A glutamate near the start of a helix stands out on this target, a DUF3077 domain-containing protein from Gammaproteobacteria: it hydrogen-bonds to two loops of the starting nanobody at once. All structures and binding effects described here are computed predictions, not laboratory measurements.

Target sequence: MTKGLPDPPVRATTAASSFSTCESSHPPLFAVRSGVDYEDALVHLSTLLKGAFATNLKALELAKGTCRDLLLSNDHGLDSAKAVVEALLDGVERQQLAGRKVVPGI

Starting nanobody, numbered sequentially rather than by an antibody scheme: EVQLVESGGGLVQPGGSLRLSCVGSGRIFGFPYMGWYRQAPGQEPEFLARIRLFDKAKYADSVKGRFTISRDLAKSTVYLQMDYLKPEDTAVYYCNAARLSRGESAWGQGTQVTVSS

Structure prediction before any mutation:
């Protein structure tokens, strides 16, 4: 064992998390699987957020009055979620690239 | 499978500009990172820029302020706008798609950029 050297970074993965109970009317139909790589999970979440942004933008084009105000508030919430996801992806990138030189092979 | 094809290289005078394009096909959008590298003869490849899903860009210090990465998802294309080109920018420029944690990547064949009088 190489005492005194730092251990390599541990690659983060998901824990299991069940959902989709229709307000507790049945057992969960779906779950996030355990062991999914953190980068993959964050990329998937980014894709879901992109879809939500696009949907909200189209709804804003149609909305007026109070409905429009609610959609503008929702847009702010989506911005906050995006900022968190981007910060987490920055962390993953930093961890995965630490100590590495350049470049996957050609 | 993913295929990447670079274009837009050529000969340009110092101070000039070029815009490189990288057209992807196949499962290109399954890769969260798209980027550009360059390699001059006898040197190690150099990271230049990469872009992520929300168009979040990161640049090498050597090109920050002169190069701009962007993309058009509808055309499956990533761009590198290169301004204020210098002779030191002469290299083969490669487009890259990557998943960092899995160590997966795809590379184009490269496009030559030459900056000289």
């Amino acid at each position: 064992m190489t005492k005194g050297l730092p251990d390599p970074p541990v690659r983060a993965t998901t824990a299991a998390s069940s959902f989709s109970t229709c307000e507790s009317s049945h057992p969960p139909l779906f779950a996030v699987r355990s062991g999914v790589d953190y980068e993959d999970a964050l990329v998937h979440l980014s894709t879901l957020l992109k879809g939500a942004f696009a949907t909200n933008l189209k709804a804003l084009e149609l909305a007026k009055g109070t409905c429009r105000d609610l959609l503008l508030s929702n847009d702010h919430g989506l911005d906050s979620a995006k900022a968190v996801v981007e910060a987490l992806l920055d962390g993953v990138e930093r961890q995965q690239l630490a100590g590495r030189k350049v470049v996957p092979g050609i | 499978e993913v295929q990447l094809v670079e274009s837009g290289g050529g000969l340009v005078q110092p101070g000039g500009s070029l815009r490189l394009s990288c057209v992807g096909s196949g499962r290109i959008f399954g890769f969260p990172y798209m980027g550009w590298y360059r390699q001059a003869p006898g040197q190690e490849p150099e990271f230049l820029a990469r872009i992520r899903l929300f168009d979040k860009a990161k640049y090498a210090d050597s090109v920050k302020g002169r190069f701009t990465i962007s993309r058009d998802l509808a055309k499956s294309t990533v761009y590198l706008q290169m301004d204020y080109l210098k002779p030191e920018d002469t290299a083969v420029y490669y487009c890259n798609a990557a998943r960092l944690s899995r160590g997966e990547s795809a590379w184009g064949q490269g496009t030559q950029v030459t900056v000289s009088s």

That glutamate is target E39, held by the binder's CDR1 and CDR3 loops. CDR2 lies against target S46 and K50 and presents positive charges to an acidic helical stripe of E86, D90 and E93. Framework residues cover the target's tail.

The predicted consequence of L53F/F54W/K56I/L100D is weakened binding, so the starting design remains the running best. The mutant cannot be placed reliably on the target. Larger rings may crowd the surface around target S46 and K50, isoleucine cannot keep the salt bridge to D90, and aspartate brings negative charge toward E93. Any of these could contribute.

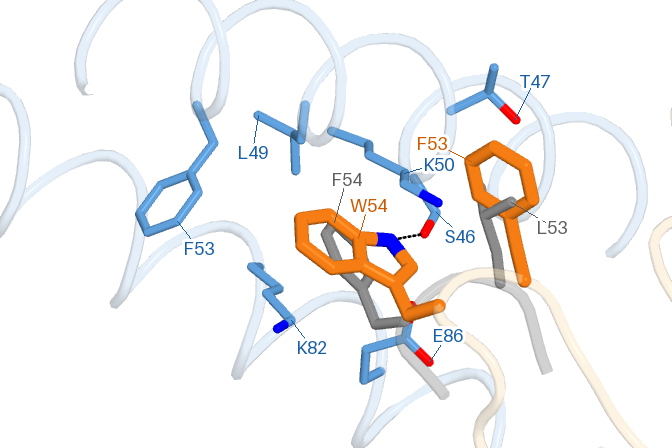
F54W and L53F, with old side chains gray, new ones orange, and target residues including S46, K50 and K82 blue. Here and below, any dashes link polar atoms that lie close in one sampled model; the text goes by what most predictions agree on, which may be fewer bonds.

Variant F54L is predicted to behave as an improved binder and becomes the running best. In CDR2, leucine keeps the ring's contacts with target S46, L49, K50 and K82, gives up F53 and E86, and adds a backbone hydrogen bond to K82. Binder L53 shifts toward target V43, while framework L73 reaches target K50. A smaller hydrophobic side chain may let the loop settle more comfortably.

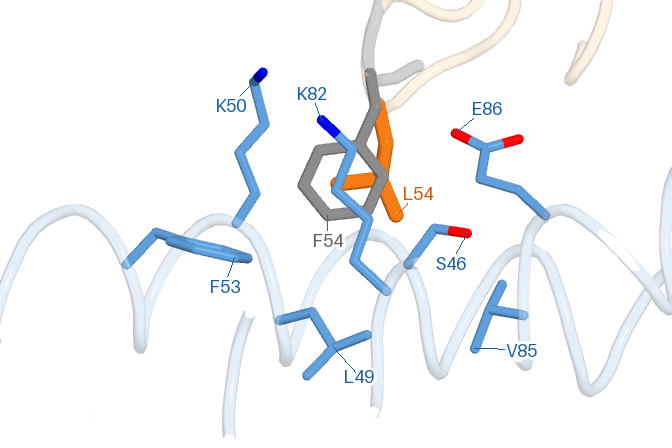
F54L beside target S46, L49, K50, K82 and E86.

Following R52Y/L53I/S101R/S105E, the modelled complex shows improved binding, and all four mutations carry forward. Binder Y52 replaces arginine's salt bridges to the acidic stripe with hydrogen bonds to target D90 and E93, still resting on L89. In CDR3, R101 forms a salt bridge with target D37 and reaches V92 and Q96. Binder I53 keeps leucine's contacts, and E105 has no steady partner. Binder P32 and Y33 also gain contacts with target L89, so the benefit may be spread across several loops.

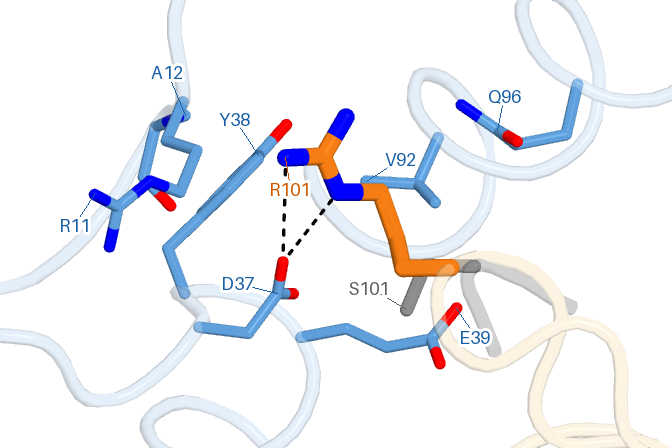
S101R with target D37, E39, V92 and Q96.

Versus the running best, the G30R/R50I/L54E variant is predicted to be much the weaker binder, with no dependable bound arrangement. Isoleucine cannot supply binder R50's salt bridge to target E93, and glutamate puts an acid where leucine touched target V85 and E86. Both are plausible costs, as is replacing a flexible CDR1 glycine with bulky arginine.

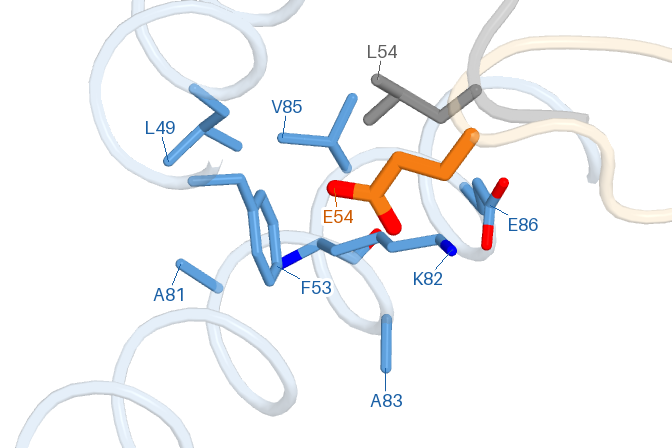
L54E laid onto the earlier design's pose, near target K82, V85 and E86.

The computed consequence of Y52T/I53L/L100V/R101S is greatly weakened binding. The short threonine bonds to target E86 but abandons tyrosine's contacts with L89, D90 and E93. In CDR3, valine trades target E93 for V92, and serine replaces the D37 salt bridge with hydrogen bonding. Position 53 keeps its partners, while binder Y33 loses target E39. With so much changing together, no single mutation can take the blame.

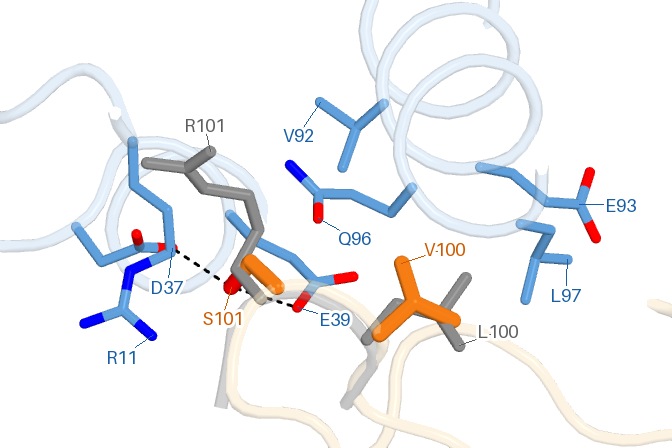
R101S and L100V among target D37, E39, V92, E93 and L97.

Variant L100V, taken alone, behaves in the prediction as a severely compromised binder. Valine keeps the backbone hydrogen bond to target E39 and still touches Q96 and L97, but no longer reaches E93. Binder Y33 loses its hydrogen bond to target E39 and its contact with V92, and binder K58 loses its salt bridge to E93. In this background, shortening one side chain seems to loosen its surroundings.

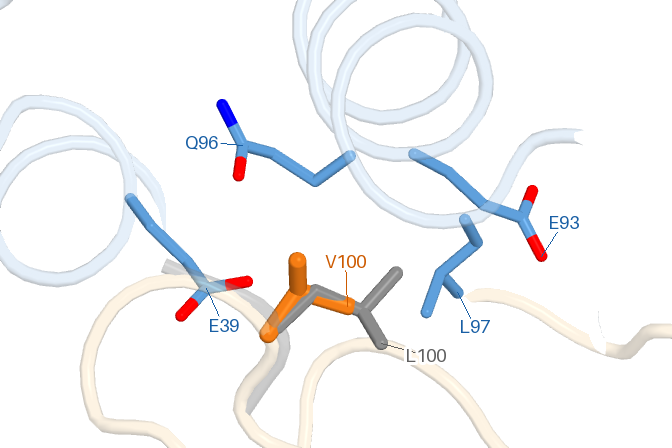
L100V with target E39, E93, Q96 and L97.

Following G30L, the complex shows essentially unchanged predicted binding, and the glycine stays. This CDR1 position only grazes target V43, and leucine merely brushes V43 and T47, while binder Y33 loses target V92. The added hydrophobic surface probably buries too little to matter.

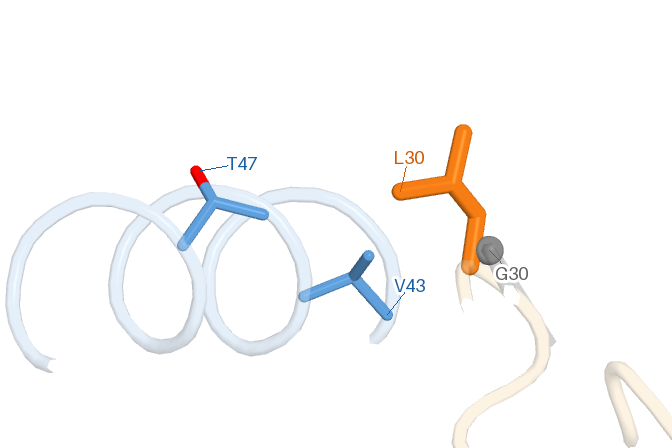
G30L near target V43 and T47.

Versus the running best, Y33F/Y52N/L54F is expected to be the weaker binder. Phenylalanine at 33 preserves the ring's packing but lacks the hydroxyl that bonded to target E39 and the backbone of L89. Asparagine at 52 bonds to target E86 instead of D90 and E93. The ring at 54 adds target L49, but that extra contact does not make the combination favorable.

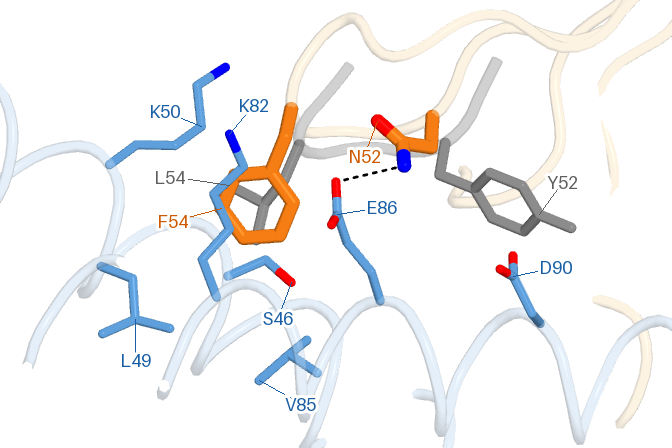
L54F and Y52N with target L49, K50, E86 and D90.

The predicted consequence of G30E/R50V/K56D/L100R is sharply weakened binding, without a trustworthy pose to inspect. Binder R50 and K56 faced target E93 and E86, so removing one positive charge and reversing the other probably spoils the match to the acidic stripe. The mutant also adds an acid to CDR1 and puts a long, charged arginine where leucine lay against target L97.

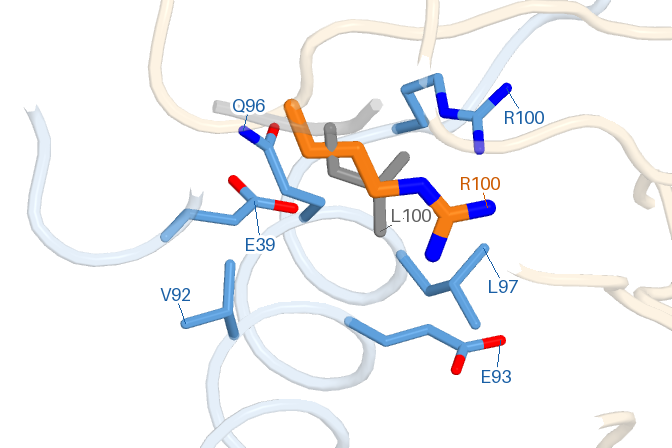
Binder mutation L100R beside target E39, E93, L97 and R100.

Variant L54F/D55E/L100F/R101P is modelled as a badly compromised binder, and its placement is uncertain. Binder residues 100 and 101 both used their backbones to hydrogen-bond with target E39. Proline has no amide hydrogen to donate and cannot replace arginine's salt bridge to target D37. That makes it a reasonable suspect, although the two larger rings and the longer acid near target E86 could also hurt.

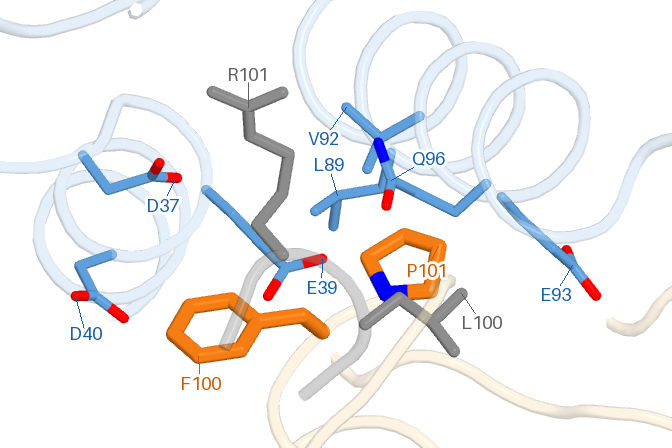
R101P and L100F laid onto the earlier design's pose, with target D37, E39, V92 and Q96.

Following A98V, the modelled complex shows impaired binding. Neither alanine nor valine at this CDR3 position holds a steady contact with the target. Binder Y33 loses target E39, while binder R101 and W107 pick up target R11 and V103, respectively. The effect appears indirect, and the contacts do not fully explain it.

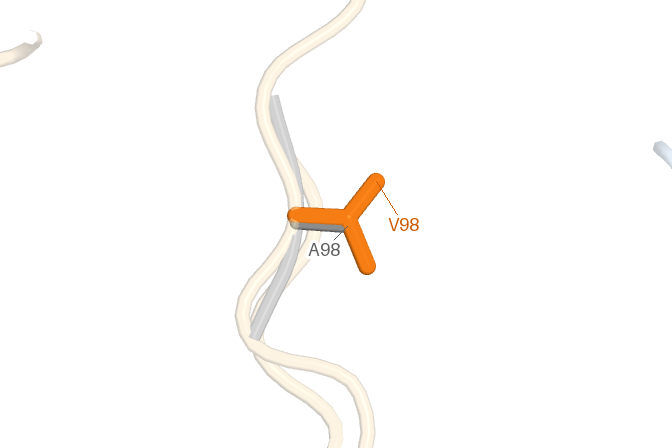
A98V, with no target residue close enough to be drawn.

Versus the running best, A98V/L100V/R101S is predicted to be the stronger binder, and it takes over that role. Binder V98 now touches target L97, as do binder Y33 and R50, while V100 lies against target V92, Q96 and L97. Serine at 101 hydrogen-bonds to target D37 and E39 and, through the backbone, to R11 and E39.

Notice that each valine was unfavorable alone, and that binder Y33 loses target E39 here too, so that loss cannot by itself decide an outcome. The three mutations seem to repack the loop together around target L97, though the serine's share is not isolated.

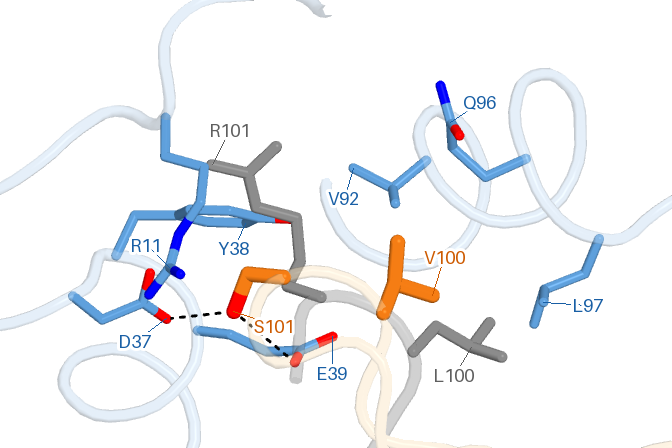
R101S and L100V with target R11, D37, E39, V92 and L97.

The computed consequence of F29E is roughly preserved binding, and the mutation is not kept. The CDR1 phenylalanine only skimmed target V43, and glutamate finds no lasting partner. Tolerance of such a large chemical change suggests that this position lies outside the working interface.

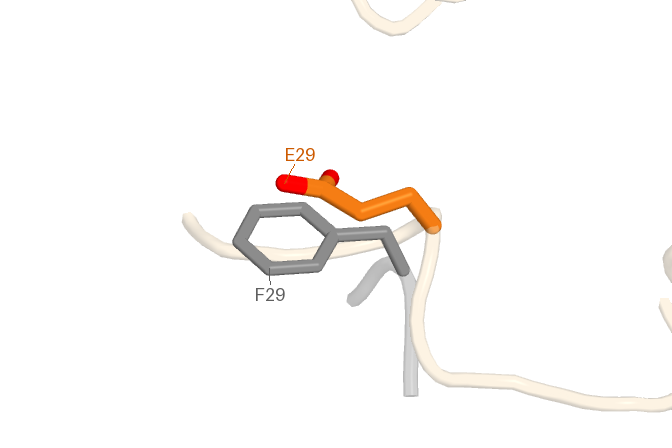
F29E, with no target residue near enough to appear.

Variant I28V/Y52R/L54F/V100L behaves as a heavily compromised binder in the prediction, and its pose shifts. Arginine at 52 regains salt bridges to target E86, D90 and E93, and phenylalanine at 54 reaches target L49 and F53. However, binder residues 33 and 100 both lose target L97, and Y33 no longer rests against L89. Position 28 stays out of contact. Extra salt bridges apparently cannot make up for the disturbed packing.

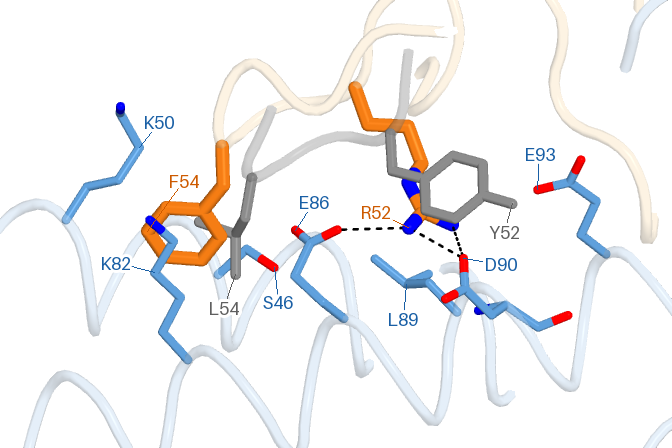
L54F and Y52R beside target K50, E86, L89, D90 and E93.

Following G30R/Y33R/K56R, predicted binding is greatly impaired, and no clear bound arrangement emerges. Positive charge might seem suited to an acidic target, but binder Y33 laid its ring against target L89, E93 and L97 and bonded to the L89 backbone. Arginine is probably a poor substitute there, though the other two mutations may contribute.

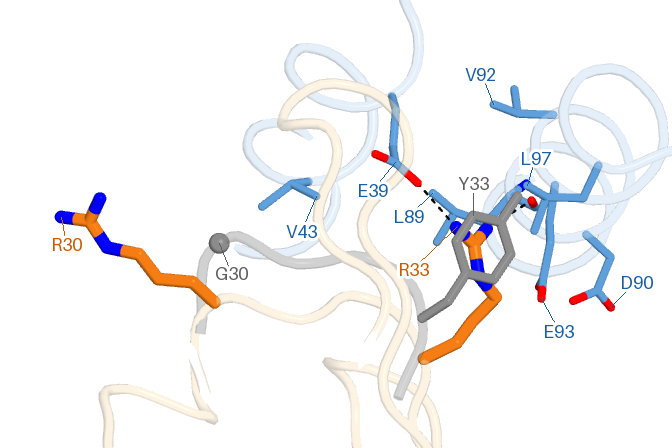
Y33R and G30R with target V43, L89, E93 and L97.

Versus the running best, V98T is expected to be a far weaker binder. Threonine has nearly valine's shape, with a hydroxyl replacing one methyl group, so the change is mainly one of polarity. Both this residue and binder R50 lose target L97. New polar contacts from CDR2 to target K82, D90 and E93 do not compensate, which suggests that nonpolar packing around L97 matters.

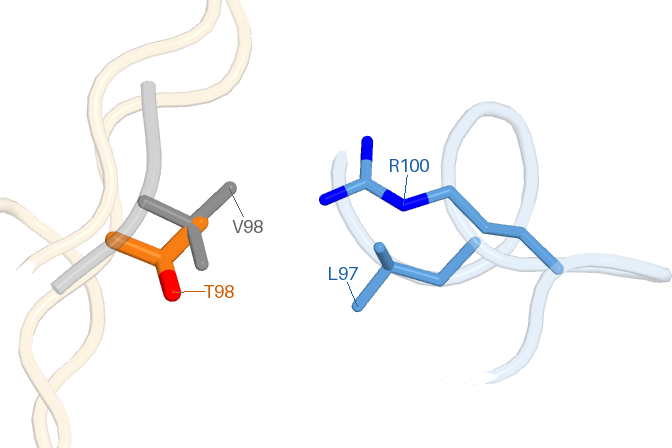
V98T near target L97 and R100.

The predicted consequence of Y52I/L54Q/K58Y is much weaker binding, with no reliable placement. Isoleucine cannot make tyrosine's hydrogen bond to target D90, glutamine brings a polar group to leucine's spot beside V85, and tyrosine cannot keep lysine's salt bridge to E93. Each CDR2 change is a plausible cost, but their effects cannot be separated.

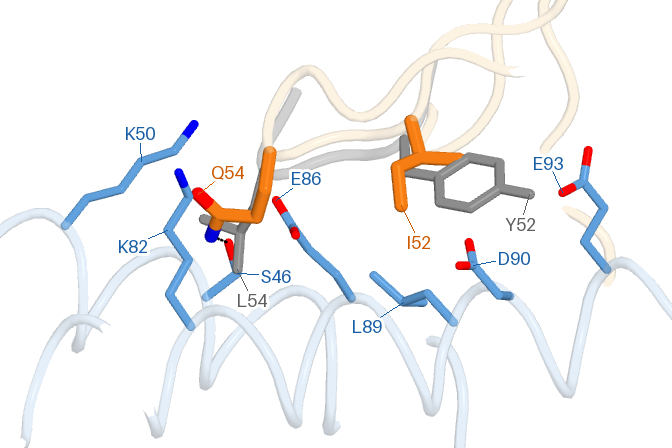
L54Q and Y52I among target S46, K82, E86, L89 and D90.

Variant Y33K is modelled as a severely compromised binder that finds no well-defined pose. This single mutation isolates the CDR1 tyrosine. Lysine could in principle pair with a nearby acid, but it lacks the broad ring that covered target L89, E93 and L97. Shape and packing appear to count for more here than complementary charge.

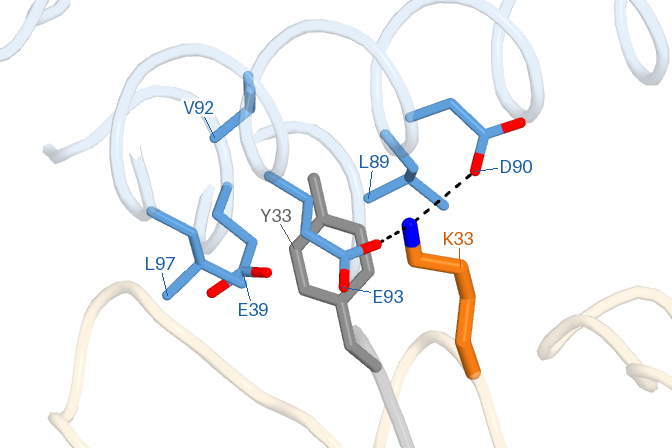
Y33K with target E39, L89, E93 and L97.

Following Y33F/Y52G/V100L, the computed complex shows greatly impaired binding. Phenylalanine loses the hydrogen bond to target L89's backbone and the contact with L97, while glycine gives up all of tyrosine's contacts along the acidic stripe. Leucine at 100 keeps target L97 but exchanges V92 for E93, and binder R50 loses L97. Emptying position 52 is a likely cost, although it is not tested alone.

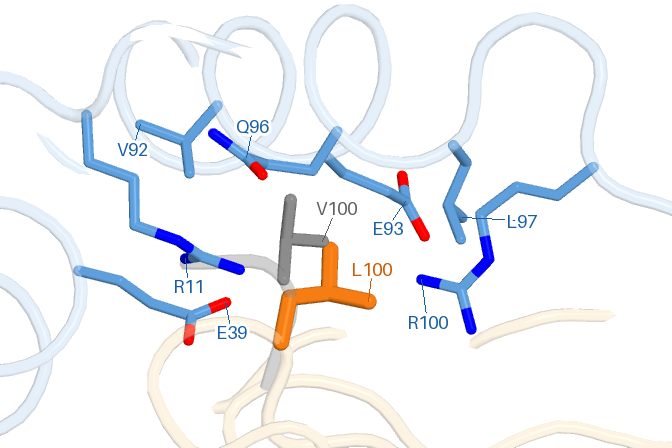
V100L beside target E39, V92, E93, Q96 and L97.

The best design overall is the one that emerged from A98V/L100V/R101S. It differs from the start by R52Y/L53I/F54L/A98V/L100V/S105E, with position 101 back at serine. It is predicted to bind far better than the starting nanobody, with moderate confidence in the modelled interface.

Final sequence: EVQLVESGGGLVQPGGSLRLSCVGSGRIFGFPYMGWYRQAPGQEPEFLARIYILDKAKYADSVKGRFTISRDLAKSTVYLQMDYLKPEDTAVYYCNAVRVSRGEEAWGQGTQVTVSS

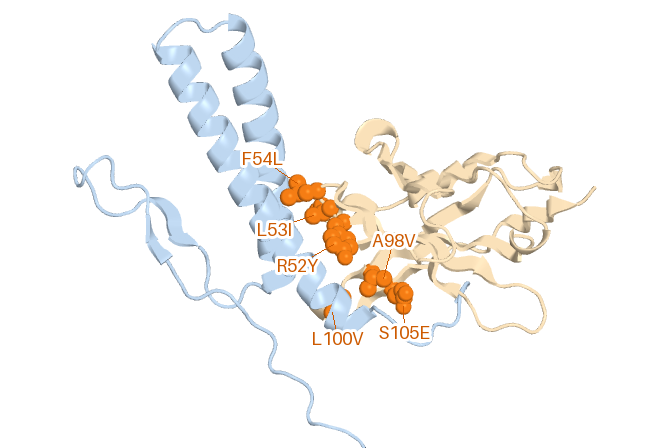
The whole final complex, with the target pale blue, the binder pale orange, and side chains that differ from the start as orange spheres.

The predictions favor a binder that covers the target's hydrophobic L89, V92 and L97 while meeting the acids around them. That means tyrosines at binder positions 33 and 52, each combining a ring with a hydrogen bond, though only 33 was changed alone. Leucine is preferred to phenylalanine at 54. In CDR3, V98, V100 and S101 are favored as a set, with the backbone free to bond to target E39. Binder R50, K56, K58 and R102 supply salt bridges, and framework residues including W107 cover the target's tail, although their individual contributions are untested.

The predictions disfavor a positive charge in place of binder Y33, a polar side chain at 98, and either CDR3 valine introduced alone. Combinations that shrink residue 52, make 54 polar, remove the positive charge at 50, 56 or 58, or put proline at 101 also fare poorly. Single changes at 29 and 30 offer little. Above all, the modelled interface favors keeping close packing over trading it for extra charge pairs.